# Side-chain swaps in a nanobody against LscR

The target, LscR: MQTTGSHGMNEILDQLRKEFATPCPSLSAVRERYFSHLSNDRNLLRKINAGRIDLKVSRTGGSRQGHPFVYLHDLAKYLSAIVTNRAA

The starting nanobody: QVQLQESGGGLVQAGGSLRLSCAVSGITVSTAVSYWYRQAPGKQRELVAIIFIAGSTAYADSAKGRFTISRDNTKNTVYLQMDNLKPEDTAVYYCNALRGDDPYWGQGTQVTVSS

Backbone model:
């Protein structure tokens, strides 16, 4: 029975929308809230680019030179996927 | 060092209630997303409830209306209040705290609901 799929993601996304003022907070805003153990964006990006953090980062203008930001639906996927990808 | 210790499990009659606790040391719970999972024999571990860093919550469909996740930042503890328990809620319940990319797991507490 598929009762928690899109409903569960929408519920997580709705809570993130209440938490952030924008559907696409800057990478810095996400880091300061959810990756506060990392002191700067470069450290976070290094982990993401190495595949250690499976979080999609988008760029303004769609280019590598753009400023990094995170869509809330991608953050919701990260918070949900961590659940299934980590074993005790 | 970071430790999570669940407690409050046990044997309860159907329709009864239990409150699980997850005492956390080594990190501050308000800086982490906290989760409750459960795993019944022969089944995959499933998400039950989430409490976000800002304090908002989300639930699996099987838990909505019956279970409540909460957090006490002064005691550095996460709770799962379970009401109207059913035999199908029988499982080992695990707390998990995620600080960014750093997951921390408890060892689990058994909940058994008799019919």
């Amino acid at each position: 029975m598929q009762t928690t799929g899109s409903h569960g993601m929408n519920e997580i996304l709705d809570q993130l929308r209440k938490e952030f003022a924008t559907p696409c907070p800057s990478l810095s805003a996400v880091r300061e809230r959810y990756f506060s153990h990392l002191s700067n964006d470069r450290n976070l990006l290094r982990k993401i680019n190495a595949g250690r953090i499976d979080l999609k980062v988008s760029r303004t203008g769609g280019s590598r030179q753009g400023h990094p930001f995170v869509y809330l639906h991608d953050l919701a996927k990260y918070l949900s996927a961590i659940v299934t990808n980590r074993a005790a | 060092q970071v430790q999570l210790q669940e407690s409050g499990g046990g044997l309860v009659q159907a329709g009864g209630s239990l409150r699980l606790s997850c005492a956390v040391s080594g990190i501050t719970v308000s800086t982490a997303v906290s989760y409750w999972y459960r795993q019944a024999p022969g089944k995959q571990r499933e998400l039950v409830a989430i409490i976000f860093i800002a304090g908002s919550t989300a639930y699996a469909d099987s838990a909505k209306g019956r279970f409540t996740i909460s957090r006490d930042n002064t005691k550095n503890t996460v709770y799962l209040q379970m009401d109207n328990l059913k035999p199908e809620d029988t499982a080992v319940y695990y707390c998990n705290a995620l600080r960014g990319d750093d997951p921390y797991w408890g060892q689990g507490t058994q909940v058994t609901v008799s019919s």

Residues are numbered sequentially along each chain, without an antibody numbering scheme. All structures and effects came from comparing computer-predicted complexes, and none was measured.

The site on LscR was largely helical. The nanobody's second binding loop, CDR2, covered target Ile12, Gln15, Leu16 and Glu19 and reached Arg33 and Tyr34. CDR3 met target Tyr34, His37, Lys47 and Tyr78, while CDR1 and framework residues lay against target Val83. Each candidate was built from the best design so far, called the reference, and compared with it.

## Phe52→Leu

The Phe52→Leu variant had far higher predicted affinity than the starting design. In CDR2, phenylalanine had touched target Ile12, Gln15, Leu16 and Leu79. Leucine kept only Leu16, and binder Leu47 lost contact with target Val83. These losses did not explain the gain, though a smaller hydrophobic group may have fitted more easily than a rigid ring. This candidate became the reference.

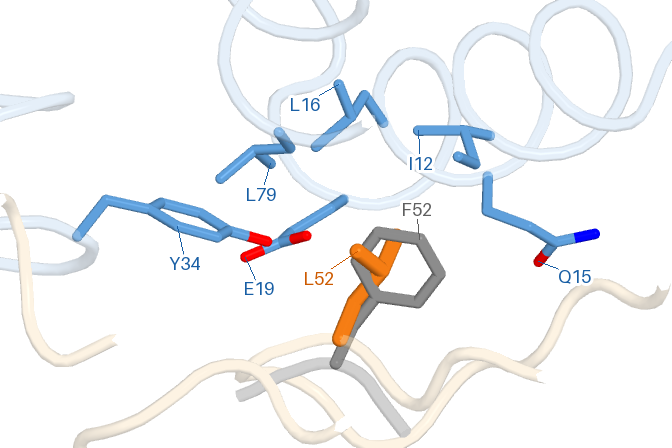
Phe52→Leu near target Ile12, Gln15, Leu16 and Leu79, with the old side chain gray, the new one orange and target residues blue. In every panel, a dashed line is a polar contact in that particular model; the discussion ignores those that don't recur across predictions.

## Leu52→Thr/Gly100→Leu

What Leu52→Thr/Gly100→Leu did to predicted binding was weaken it greatly. Binder Leu52 had rested on target Leu16, and the backbone of Gly100, in CDR3, had hydrogen-bonded to target Tyr34 and Tyr78. The candidate could not be placed reliably on the target, so neither swap could be singled out.

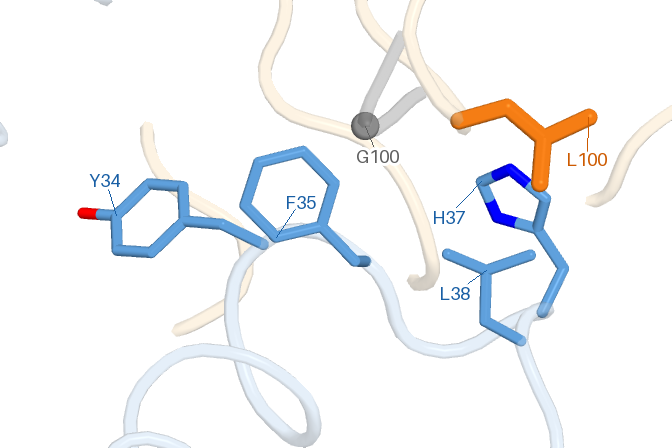
Gly100→Leu beside target Tyr34, Phe35, His37 and Leu38.

## Asp101→Asn

According to the prediction, Asp101→Asn made the binder far worse at holding the target. This CDR3 aspartate had formed a salt bridge with target Lys47 and a hydrogen bond with His37. Asparagine lost both, bonding instead to the backbone of target Arg52 while still touching target Ile53. Since the two side chains are nearly the same size, the negative charge probably mattered.

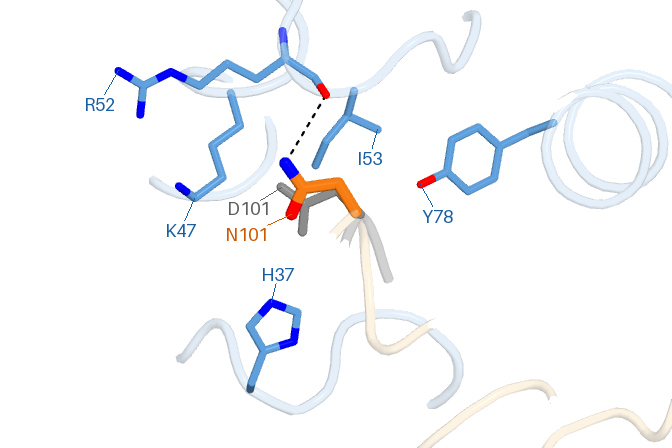
Asp101→Asn among target His37, Lys47, Arg52 and Ile53.

## Ile53→Trp/Arg99→His/Pro103→Leu

The Ile53→Trp/Arg99→His/Pro103→Leu variant was predicted to bind far worse. Tryptophan kept binder Ile53's contacts with target Arg33 and Tyr34 and added a hydrogen bond to the Arg33 backbone. In CDR3, His99 only grazed target His37, where arginine had packed, and Leu103 reached target Ile82. Binder Gly100 lost both backbone hydrogen bonds, suggesting that the swaps together had displaced the loop.

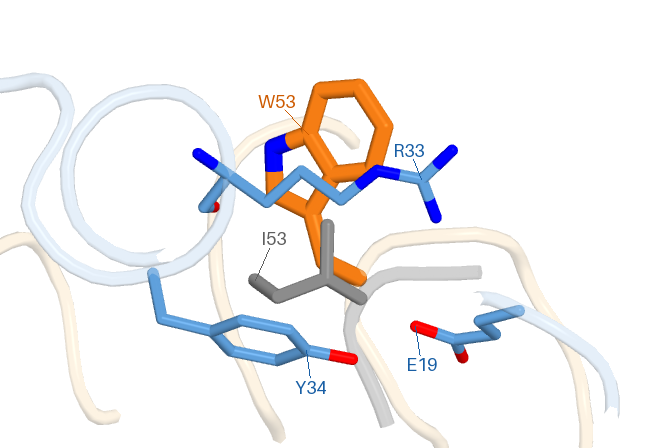
Ile53→Trp beside target Glu19, Arg33 and Tyr34.

## Ala54→Leu/Gly100→Leu

Predicted affinity for Ala54→Leu/Gly100→Leu fell far below that of the reference. In CDR2, Leu54 kept alanine's contact with target Glu19 and added Arg33. Leu100, however, gave up both of glycine's hydrogen bonds and merely brushed target Tyr78. That change seemed the likelier cause, although the pair did not isolate it.

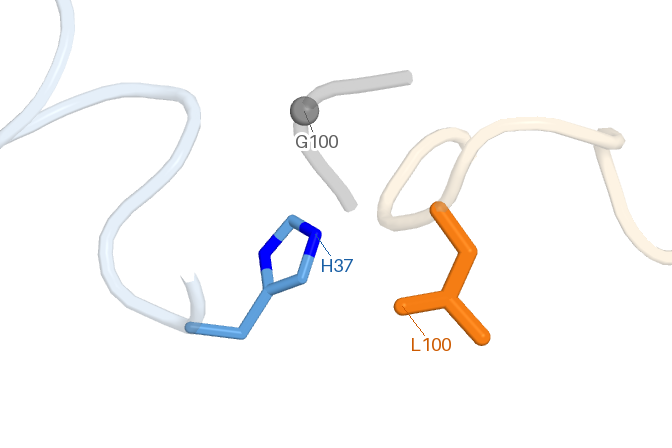
Gly100→Leu near target His37, with the old binder laid onto the new pose.

## Leu52→Phe/Ala54→Thr

The effect of Leu52→Phe/Ala54→Thr was to weaken modelled binding sharply. The restored ring touched target Ile12 and Gln15 as well as Leu16, and Thr54 lay on target Glu19 as alanine had. Broader contact at binder position 52 again accompanied a poorer result, though threonine may have contributed.

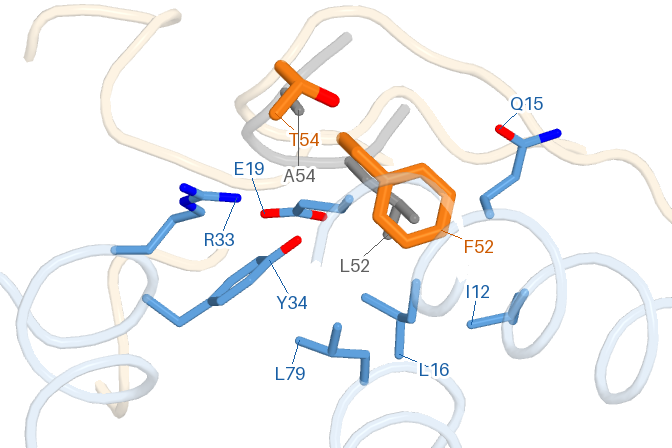
Leu52→Phe/Ala54→Thr near target Ile12, Gln15, Leu16 and Glu19.

## Ile53→Phe

In the prediction, Ile53→Phe left the binder much less able to hold the target. Phenylalanine met the same target residues as isoleucine, Arg33 and Tyr34, but binder Tyr35 lost its packing against target Leu79. The bulkier ring may have disturbed how neighboring residues sat.

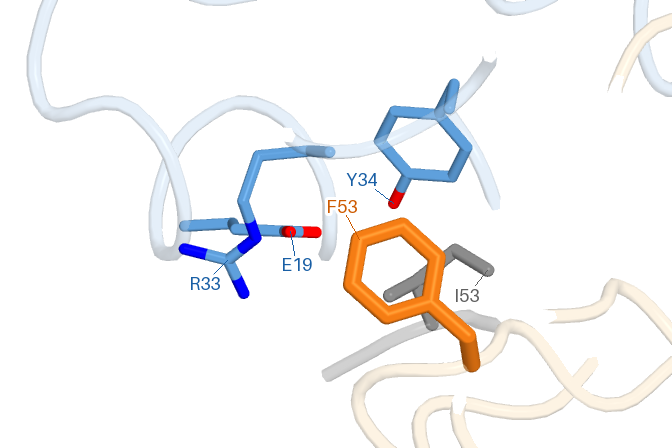
Ile53→Phe beside target Glu19, Arg33 and Tyr34.

## Tyr59→Phe

The Tyr59→Phe variant was expected to bind about as well as the reference. This CDR2 tyrosine had hydrogen-bonded to target Glu11 through its backbone, whereas phenylalanine made only slight contact there. Neither that bond nor the tyrosine hydroxyl appeared essential. The reference stayed unchanged.

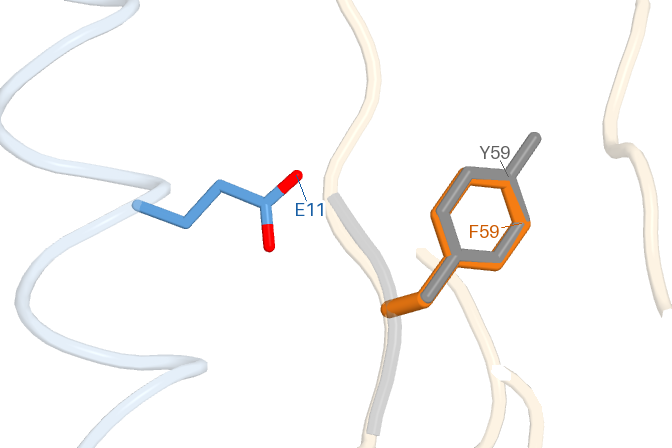
Tyr59→Phe beside target Glu11.

## Arg99→Phe/Asp102→Asn

Variant Arg99→Phe/Asp102→Asn had a predicted affinity similar to the reference's. Phe99 packed against target His37 as arginine had, and Asn102, like aspartate, scarcely reached it. Binder Tyr35 lost its packing with target Leu79, and binder Gly100 its bond to target Tyr34, so neither loss alone seemed decisive. The two CDR3 charges looked dispensable as a pair, but the swaps were not kept.

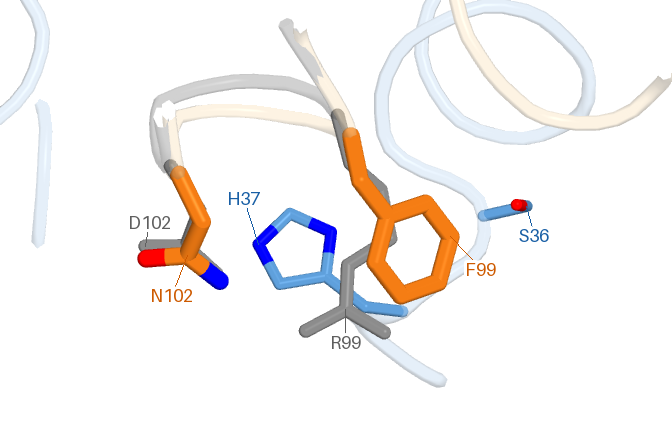
Arg99→Phe/Asp102→Asn beside target Ser36 and His37.

## Gly100→Met/Tyr104→Asn

What Gly100→Met/Tyr104→Asn did to computed binding was reduce it severely. Methionine traded glycine's backbone bonds for packing against target His37, while binder position 104 had no lasting contact before or after. Binder Leu52 shifted from target Leu16 to Gln15, and binder Asp101 left target Ile53. A side chain at position 100 may have forced the whole nanobody to sit differently.

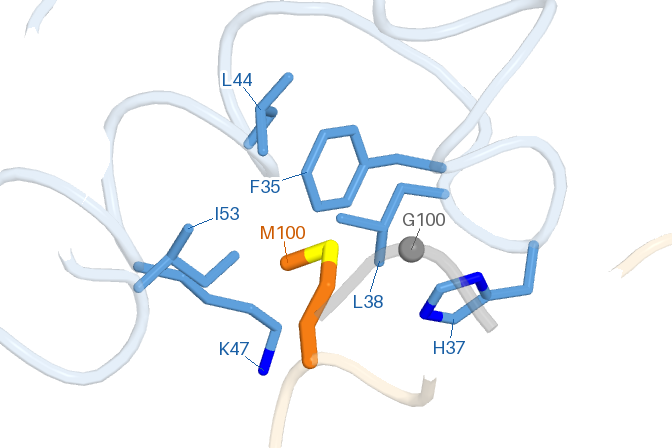
Gly100→Met near target Phe35, His37 and Lys47, with the old binder laid onto the new pose.

## Thr28→Ser/Ala54→Leu

According to the prediction, Thr28→Ser/Ala54→Leu made the binder better at holding the target. Binder position 28, in CDR1, had no persistent contact in either form. Leu54 extended alanine's packing from target Glu19 to Arg33 and gained a backbone hydrogen bond to Glu19, while binder Leu52 picked up target Gln15. Leucine plausibly helped by covering the nonpolar stems of the two charged side chains, although it was not tested alone. Both swaps entered the reference.

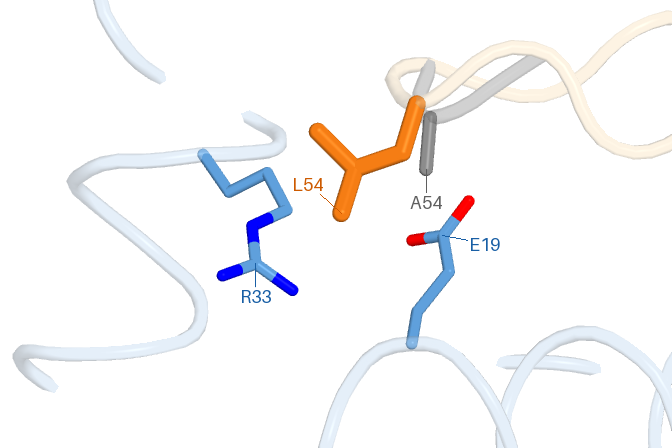
Ala54→Leu beside target Glu19 and Arg33.

## Leu54→Ala/Arg99→Leu/Asp101→Pro

The Leu54→Ala/Arg99→Leu/Asp101→Pro variant was predicted to bind much more poorly, and no dependable complex emerged. The swaps removed side chains that had engaged target Glu19, Arg33, His37 and Lys47. Proline could not supply aspartate's charge and would also constrain CDR3, but the three effects could not be separated.

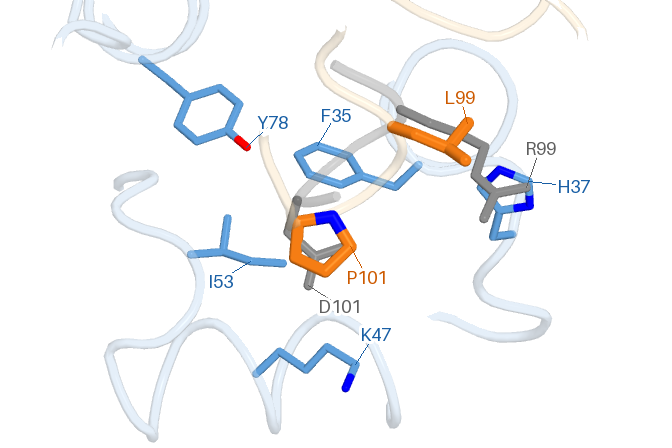
Arg99→Leu/Asp101→Pro near target His37, Lys47 and Tyr78.

## Ile53→Val/Gly100→Arg

For Ile53→Val/Gly100→Arg, predicted affinity was far lower than the reference's. Valine kept isoleucine's contacts with target Arg33 and Tyr34. Arg100 retained the backbone bond to target Tyr78, packed against Tyr78 and Val83, and bonded to the Ala81 backbone. It lost the bond to target Tyr34, however, and binder Leu52 and Leu54 each lost an interaction. The new contacts may have come at the cost of overall fit.

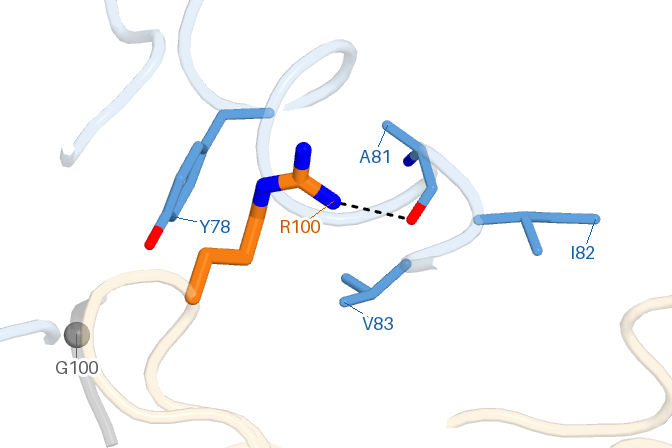
Gly100→Arg near target Tyr78, Ala81, Ile82 and Val83, with the old binder laid onto the new pose.

## Leu52→Met/Gly100→Gln/Asp101→Ile

The effect of Leu52→Met/Gly100→Gln/Asp101→Ile on predicted binding was a steep decline. The original residues had provided packing on target Gln15 and Leu16, two backbone hydrogen bonds, and the salt bridge to target Lys47. The candidate's placement was too uncertain to assign new contacts or to judge methionine separately.

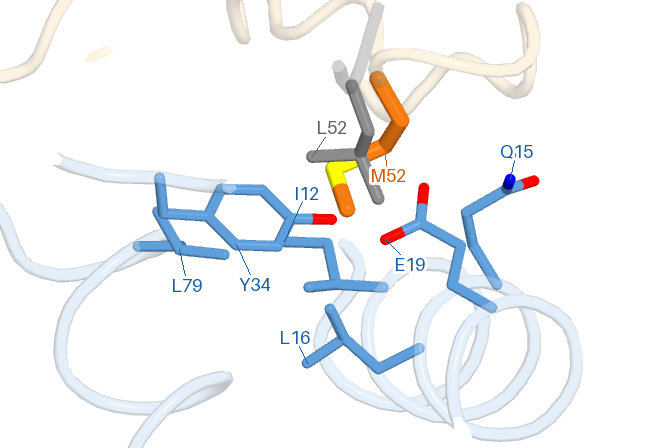
Leu52→Met near target Ile12, Gln15, Leu16 and Leu79.

## Gly55→Glu/Ser56→Gly/Asp102→Glu

By the prediction, Gly55→Glu/Ser56→Gly/Asp102→Glu improved the binder's hold on the target. In CDR2, Glu55 lacked even glycine's faint contact with target Glu19, Gly56 gave up most of serine's contact with target Gln15, and Leu54 lost its backbone bond. In CDR3, the longer Glu102 packed against target His37, which aspartate had hardly reached. That contact may have helped, as may altered CDR2 flexibility, but no swap was isolated. All three entered the reference.

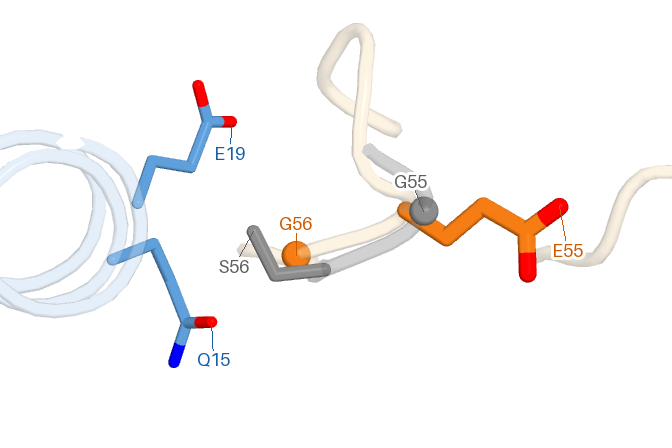
Gly55→Glu/Ser56→Gly beside target Gln15 and Glu19.

## Gly100→Leu

The Gly100→Leu variant was expected to bind far worse. Leucine packed against target Phe35 but lost both of glycine's backbone bonds. Binder Asp101 also lost its hydrogen bond to target His37, and Glu102 its packing there. Made alone, this swap showed that changing position 100 was enough to disrupt the modelled loop. Glycine's small size and backbone freedom probably let CDR3 lie close to the target.

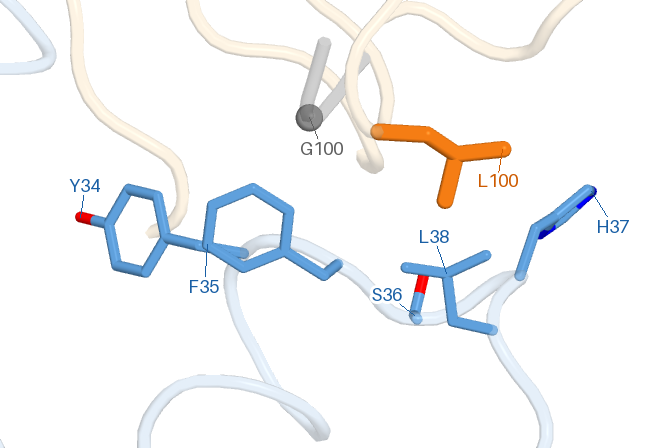
Gly100→Leu among target Tyr34, Phe35, Ser36, His37 and Leu38.

## The resulting design

The best design carried Thr28→Ser/Phe52→Leu/Ala54→Leu/Gly55→Glu/Ser56→Gly/Asp102→Glu. It was predicted to bind far better than the starting nanobody, and its interface was modelled with confidence.

Its sequence: QVQLQESGGGLVQAGGSLRLSCAVSGISVSTAVSYWYRQAPGKQRELVAIILILEGTAYADSAKGRFTISRDNTKNTVYLQMDNLKPEDTAVYYCNALRGDEPYWGQGTQVTVSS

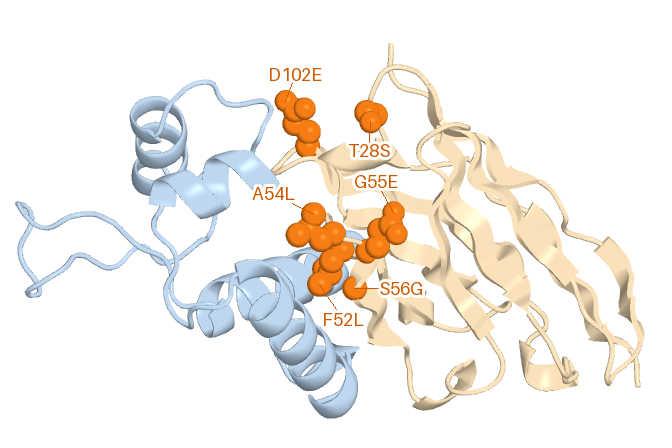
The whole final complex, with the target pale blue, the binder pale orange and side chains that differ from the start shown as orange spheres.

## What LscR wants from a binder

In CDR2, the predictions favored aliphatic side chains: leucine at binder position 52 against target Gln15 and Leu16, isoleucine at 53 against Arg33 and Tyr34, and, less certainly, leucine at 54 across Glu19 and Arg33. Aromatic rings at 52 or 53 fared poorly.

In CDR3, they favored glycine at 100, with its backbone bonded to target Tyr34 and Tyr78, and negatively charged aspartate at 101, facing target Lys47 and His37. Glutamate at 102 may have added support, while positions 59 and 99 tolerated phenylalanine. Binder Tyr35, Tyr37 and Leu47 against target Val83, and binder Lys64 paired with target Glu11, were part of the interface but went untested.

The changes to avoid most were adding a side chain at 100 and removing the charge at 101. Every candidate that did either was predicted to bind far worse, even when it gained new contacts.